# Tuning a minibinder against a rhodanese domain-containing protein

The target is a rhodanese domain-containing protein from Verrucomicrobiae.

Target sequence: MLPDPSHTFELDVAQCQDLLKSENPPLLIDCRELNEYTHCRIDGATLVPLSNFMGPAETEFSSGDVPAIIYCHHGVRSLNAIFYLREQGFTHTYSMAGGIDQWSLLIDPEVARY

Starting binder: NKKEKKRIFQKVLEYLIELYYLSKEGAPKKEFDKAVNELLEYMKKNFSKDVMEKYKLEKIAEKIKEESKNIPKVGKLLLKILAIARKALQ

The predicted pose of the binder on its target:
């Protein structure tokens, strides 16, 4: 179950895993750069780099109020993305705390760390 | 110019992210208030007096200091500043 967005900008990796396994999973967005994505990634993620974020991100959300998890390497860039998205009215958007680094450590060790 | 406005917007966002982390991690009030004052001084330097008064940015900064331990309220106030920065720079 998605937490109330007015109470948090972030989800921990265990929460993200549960949501991504659900029958109606949130959209998963990787806001790193292409070279990072090519090296490793979470399966099912759509790459939308923070460096060119707002136009492409609006395309991902154009079909309604779809919940989304955004991640980067350690969670800092994705928190930037959440501030942009929430300011634009995309309220059910959450940053993965600790990013793909914590995902690799705690959820899926086959995802490479760097 | 547009490059300068983008730089100012990005710097404001950096301050807001810092404040969010300080609130979330329970930083001592003196440290939190210092970070709020740094953001406020940056805004005073880069926004006109009219903008500062019209959007009551000093009052919002004081409210953030008051709510330092209330992460959801801090988050809402930080987003309010970001919306104001976007309007003031465009």
């Amino acid at each position: 179950m998605l937490p109330d967005p007015s109470h948090t900008f972030e989800l921990d990796v265990a929460q993200c895993q549960d949501l991504l396994k659900s029958e109606n999973p949130p959209l998963l967005i990787d806001c790193r750069e292409l070279n990072e994505y090519t090296h490793c990634r979470i399966d099912g993620a759509t790459l939308v780099p923070l460096s060119n974020f707002m136009g492409p991100a609006e395309t991902e959300f154009s079909s309604g109020d779809v919940p989304a998890i955004i991640y980067c390497h350690h969670g800092v860039r994705s928190l930037n993305a959440i501030f942009y998205l929430r300011e634009q009215g995309f309220t059910h958007t959450y940053s993965m705390a600790g990013g793909i680094d914590q995902w690799s450590l705690l959820i899926d060790p086959e995802v490479a760390r760097y | 110019n547009k490059k300068e406005k983008k730089r100012i917007f990005q710097k404001v966002l950096e301050y807001l992210i810092e404040l969010y982390y300080l609130s979330k991690e329970g930083a001592p009030k003196k440290e939190f208030d210092k970070a709020v004052n740094e953001l406020l001084e940056y805004m005073k330097k880069n926004f006109s007096k009219d903008v500062m008064e019209k959007y009551k940015l000093e009052k919002i900064a004081e409210k953030i200091k008051e709510e330092s331990k209330n992460i959801p309220k801090v988050g809402k106030l930080l987003l309010k500043i970001l919306a104001i920065a976007r309007k003031a720079l465009q």

All structures and binding outcomes here are computed predictions, with no experimental measurements behind them.

## Around target F9 and L79

Binder L79 rests against target F9, F83 and R86. Does L79M weaken the interaction?

Result: No, the predicted interaction tightens, and this variant becomes the current lead. Methionine keeps those partners and adds target E87, perhaps through its flexibility.

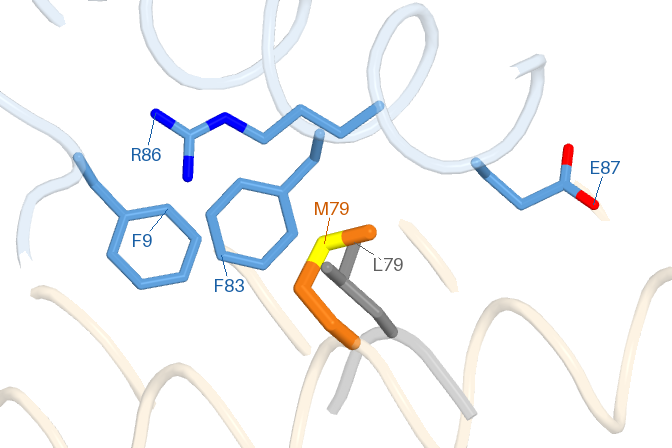
L79M beside target F9, F83, R86 and E87, with the old side chain gray, the new orange and the target blue. The close-ups each come from a single predicted structure, whose polar contacts are dashed; only those that persist from model to model count as bonds in the text.

Binder Y21 touches target V76 and L79 and hydrogen-bonds to the target's G75 backbone; binder K24 forms a salt bridge with target E10. Does Y21H with K24H bring stronger binding than the current lead's?

Result: No, predicted binding weakens. H21 keeps only target L79, while H24 bonds to the target's H7 backbone, probably a poor exchange for the salt bridge.

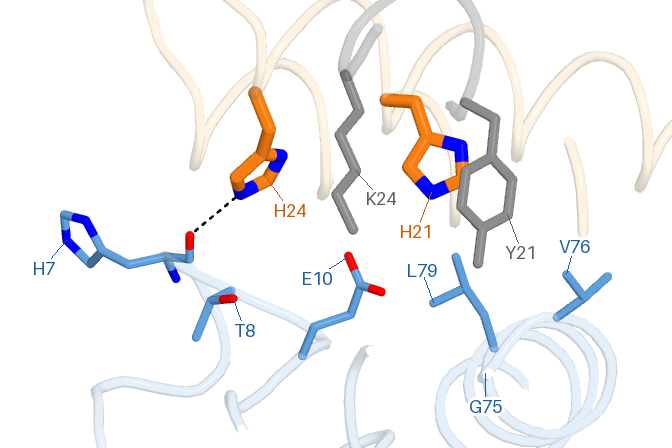
Y21H and K24H near target H7, E10, G75, V76 and L79.

Is the interaction likely to be reinforced by Y21K alone, replacing that same tyrosine?

Result: No, likely undermined severely, with no reliable bound arrangement. This lead may depend on the tyrosine's contacts around target G75 and V76.

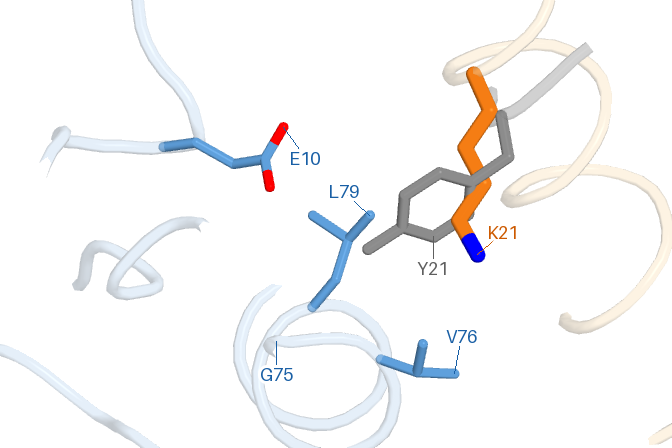
Y21K near target E10, G75, V76 and L79.

Binder G75 grazes target F9, and binder K73 has no lasting contact. Does K73V with G75H weaken or strengthen the grip?

Result: It strengthens the modelled grip, and both substitutions carry forward. H75 lies against target H7 and F9 and hydrogen-bonds to the target's S6 backbone. Meanwhile, binder Y20 gains contacts and binder Y21 releases target G75 and V76. Histidine plausibly fills space that glycine leaves empty, though neither substitution is tested alone.

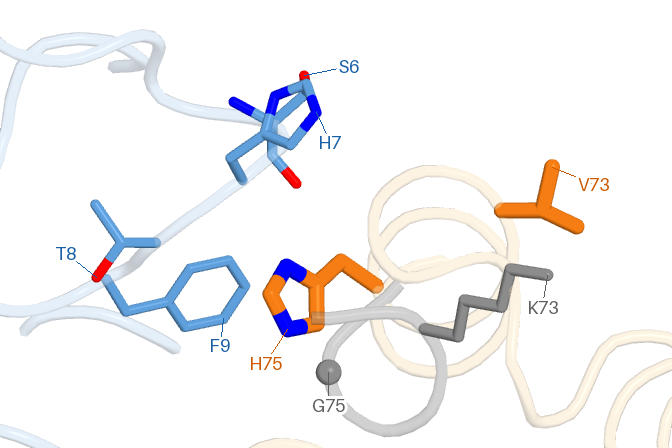
G75H and K73V with target S6, H7, T8 and F9.

## Along the target helix carrying F83 and E87

Binder L13 nestles against target N80, F83 and Y84. Claim: the L13A variant binds better than the current lead. Agree or disagree?

Result: Disagree; it is predicted to bind far worse, with no dependable placement. Alanine is probably too short to cover the two aromatic rings.

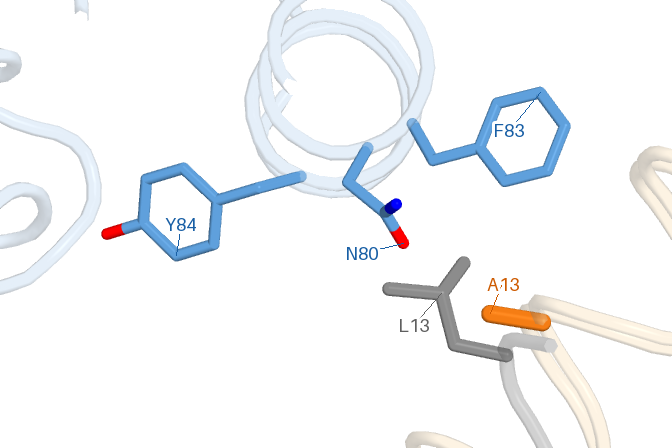
L13A beside target N80, F83 and Y84.

Binder M79 contacts target F9, F83, R86 and E87. Does M79E weaken the interaction?

Result: Yes, the predicted interaction weakens greatly, and its geometry becomes uncertain. Burying a negative charge beside two phenylalanines and target E87 likely costs more than target R86 could repay.

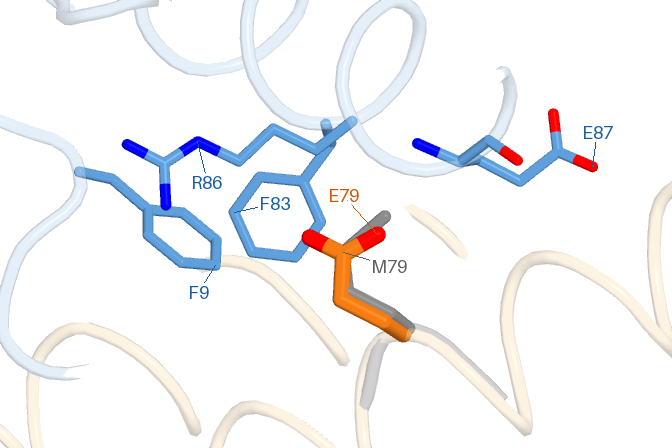
M79E, laid onto the earlier pose, with target F9, F83, R86 and E87.

Binder I71 touches target H7, and binder R86 forms a salt bridge with target E87. Does I71H with R86Q bring stronger binding?

Result: No, computed binding falls sharply, leaving no trustworthy pose. Neutral glutamine cannot preserve the charge pair, but the more polar residue at 71 may share the blame.

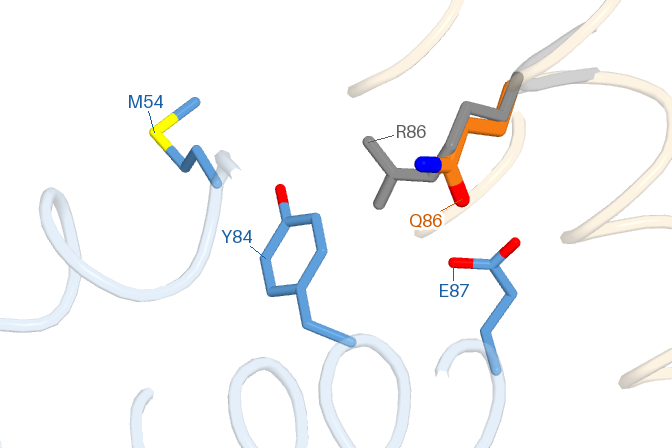
R86Q, laid onto the earlier pose, with target M54, Y84 and E87.

## Target S6 to E10 and the neighboring helix

Binder Y20 spans target F9, E10, L79 and F83, hydrogen-bonding to E10 and the F9 backbone; binder I71 meets target H7. Is Y20Q with I71M likely to reinforce the interaction?

Result: No, it likely undermines it badly, and no convincing complex emerges. Losing the broad aromatic ring is a plausible cause, although I71M may contribute.

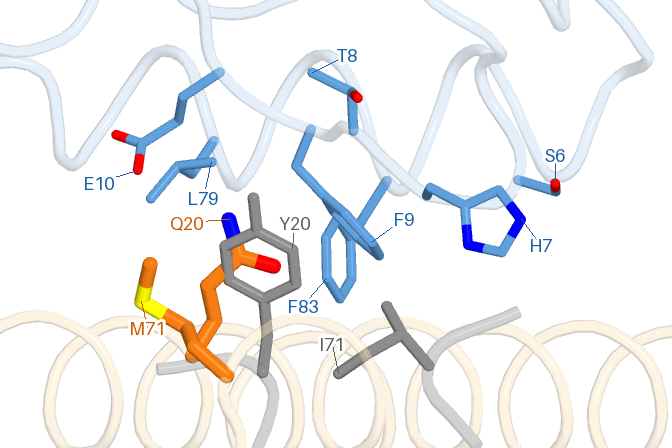
Y20Q and I71M near target H7, F9, E10, L79 and F83.

Binder P72 sits against target S6 and H7. Does P72Y weaken or strengthen the grip?

Result: It greatly weakens the predicted grip. Y72 retains only target H7, binder I71 loses its contact, and binder Y20 and H75 lose their hydrogen bonds to the target backbone. Compact, rigid proline may be what seats this region.

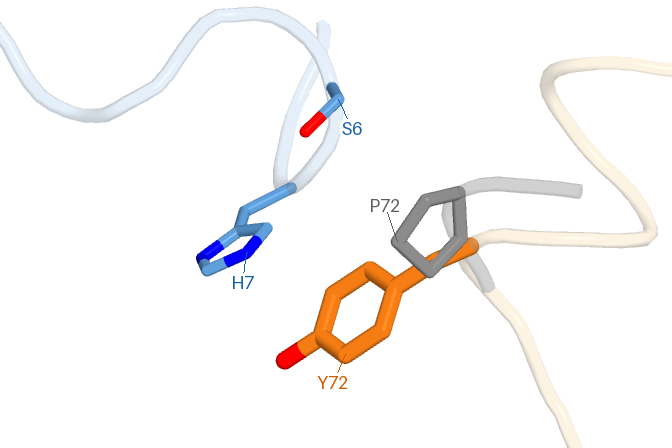
P72Y beside target S6 and H7.

Binder L13 covers target N80, F83 and Y84, while binder R86 pairs with target E87. Claim: L13D with R86K improves on the current lead. Agree or disagree?

Result: Disagree; expected binding is far worse, with no settled pose. Lysine keeps the positive charge, so suspicion falls mainly on placing charged aspartate against aromatic rings, though the effects are not separated.

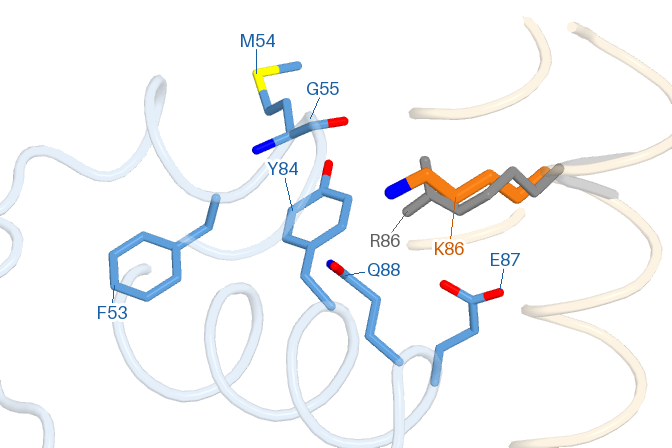
R86K, laid onto the earlier pose, with target Y84, E87 and Q88.

Binder K6 brushes target M54, and binder P72 meets target S6 and H7. Does K6R with P72N weaken the interaction?

Result: Yes, the modelled interaction weakens drastically, and the binder cannot be placed reliably. This fits a need for proline at 72, without clearing K6R.

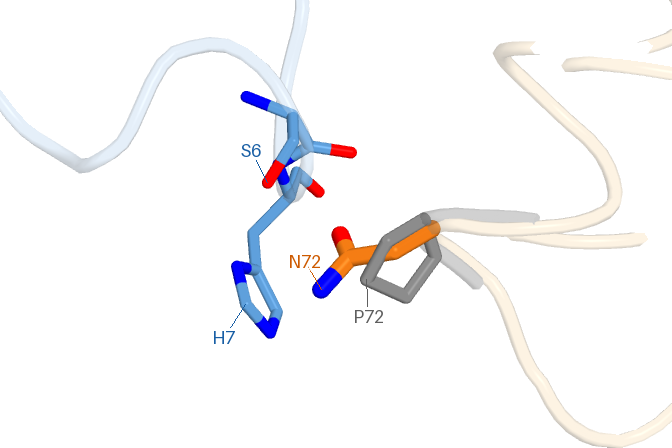
P72N, laid onto the earlier pose, with target S6 and H7.

## Target F83 and its surroundings

Binder Y21 now touches only target L79, while binder M79 contacts target F9, F83, R86 and E87. Does Y21K with M79L bring stronger binding than the current lead's?

Result: Yes, stronger binding is predicted, and this variant becomes the current lead. The restored leucine holds all four partners, and K21 only skims target L79. Lysine may be tolerated now because the tyrosine has already lost its other contacts, but the contacts do not explain the gain.

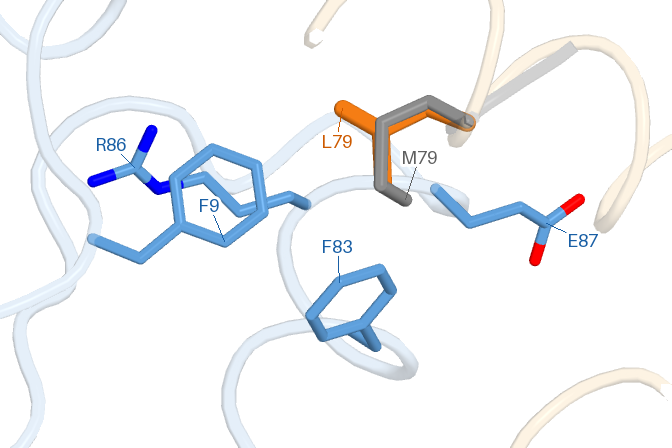
M79L beside target F9, F83, R86 and E87.

Binder L82 leans on target F83 and E87, and binder P72 on target S6 and H7. Is P72N with L82R likely to reinforce the interaction?

Result: No, it likely undermines it heavily, leaving the pose unresolved. Either removing proline or bringing a charge against target F83 could be responsible.

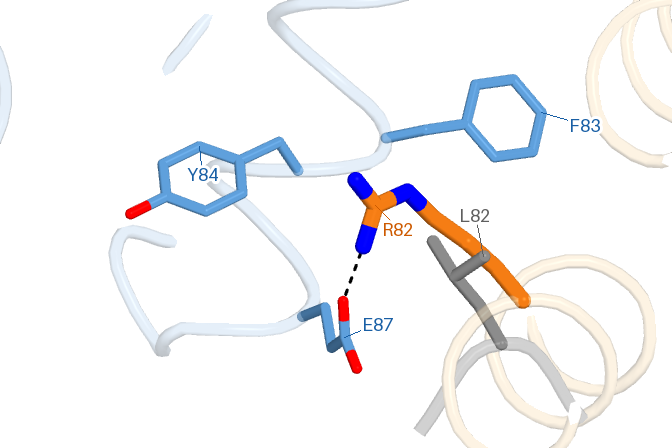
L82R near target F83, Y84 and E87.

Binder Y20 still covers target F9, E10, L79 and F83 and makes two hydrogen bonds. Does Y20I weaken or strengthen the grip?

Result: It weakens the computed grip severely, with no credible bound position. Isoleucine lacks both ring and hydroxyl, so hydrophobicity alone seems insufficient here.

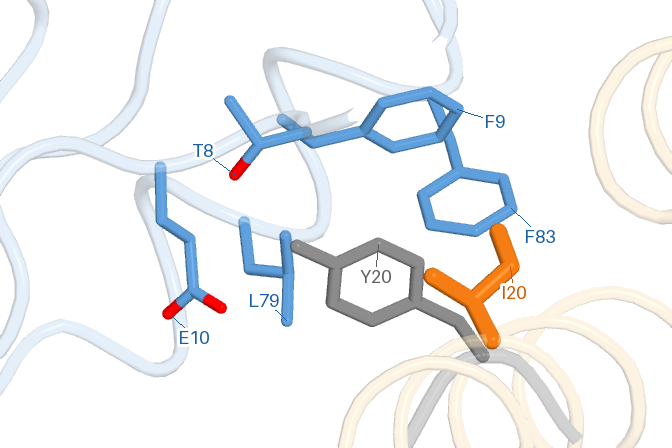
Y20I, laid onto the earlier pose, with target F9, E10, L79 and F83.

Binder L13 now lies against target F83 and Y84. Claim: the L13M variant binds better than the current lead. Agree or disagree?

Result: Disagree; predicted binding is about equal, and leucine stays. Methionine reaches the same rings, suggesting that a nonpolar side chain of similar size suffices.

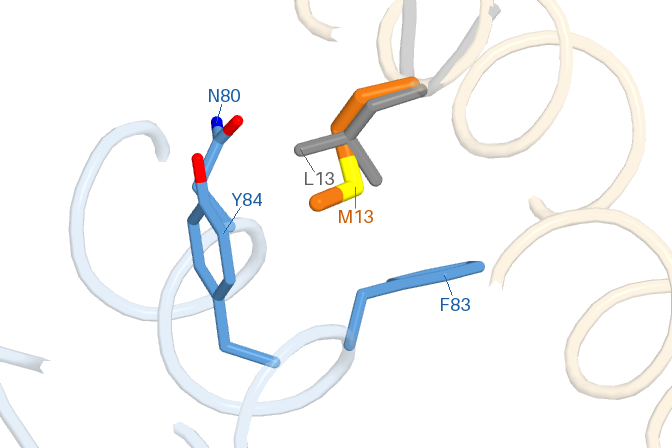
L13M beside target N80, F83 and Y84.

Binder L79 sits among target F9, F83, R86 and E87, and binder A83 also touches that glutamate. Does L79Y with A83N weaken the interaction?

Result: Yes, the predicted loss is large, and no clear pose remains. Both replacements are bigger and more polar, so either might crowd this patch.

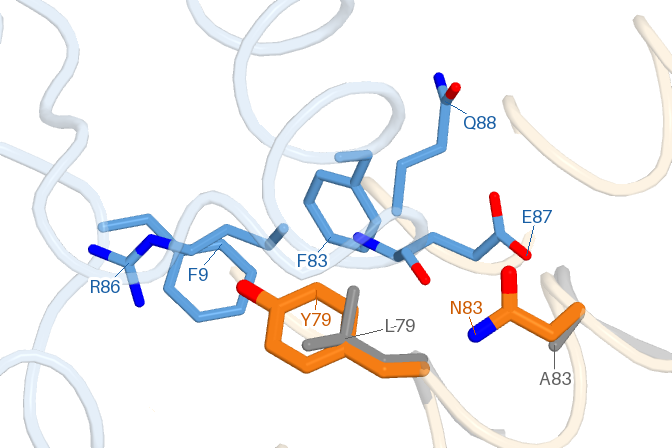
L79Y and A83N, laid onto the earlier pose, with target F9, F83, R86 and E87.

## The binder's middle helices and first helix

Binder N37 and A61, in the second and fourth helices, make no persistent target contact. Does N37D with A61P bring stronger binding?

Result: No; modelled binding roughly matches the current lead, which is retained. Neither new residue engages the target, probably explaining the indifference.

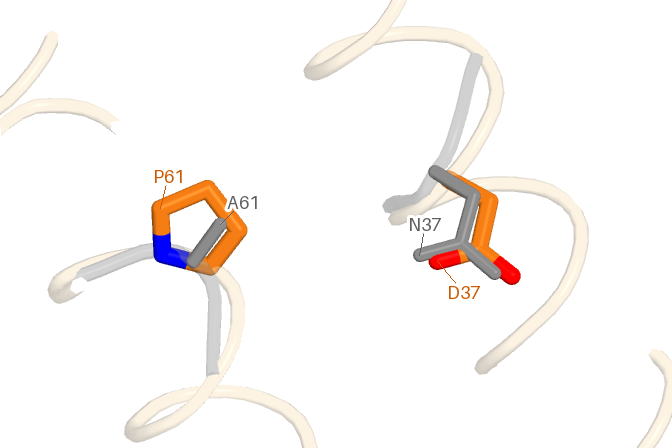
N37D and A61P, with no target residue close enough to draw.

Binder L16, in the first helix, touches target F83. Is L16F likely to reinforce the interaction?

Result: No, it likely undermines it greatly, with no well-defined complex. Aromatic rings can stack favorably, but this spot may lack room for another.

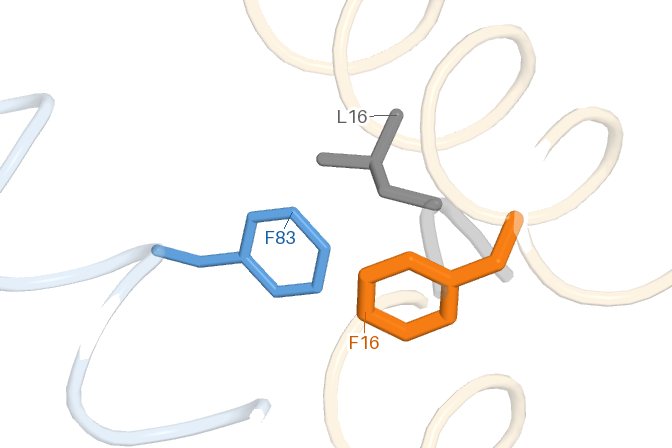
L16F beside target F83.

## What the target wants

The best design carries Y21K, K73V and G75H, with leucine restored at 79, and is predicted to bind far better than the start.

Final binder: NKKEKKRIFQKVLEYLIELYKLSKEGAPKKEFDKAVNELLEYMKKNFSKDVMEKYKLEKIAEKIKEESKNIPVVHKLLLKILAIARKALQ

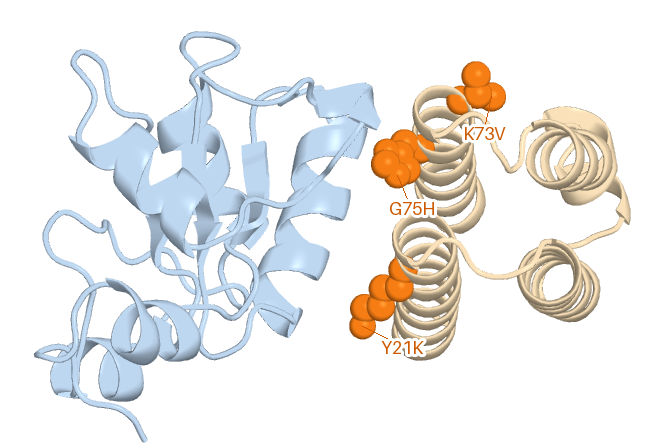
The final complex, with the target pale blue, the binder pale orange and side chains that differ from the start as orange spheres.

The predictions favor medium-sized nonpolar side chains around target F83, supplied by binder L13, L16, I17, L79 and L82. Methionine also serves at 13 and 79.

Around this core, they favor binder Y20 for packing and hydrogen bonds at target F9 and E10, and binder I71, P72 and H75 against target H7 and its neighbors, although the histidine's benefit is seen only alongside V73. Positive charges at binder 24 and 86 complement target E10 and E87.

They disfavor alanine at binder 13, phenylalanine at 16, glutamate at 79, and the tested replacements of Y20 and P72. Binder position 21 depends on context, so a substitution that fails in one design can merit another try once its surroundings change.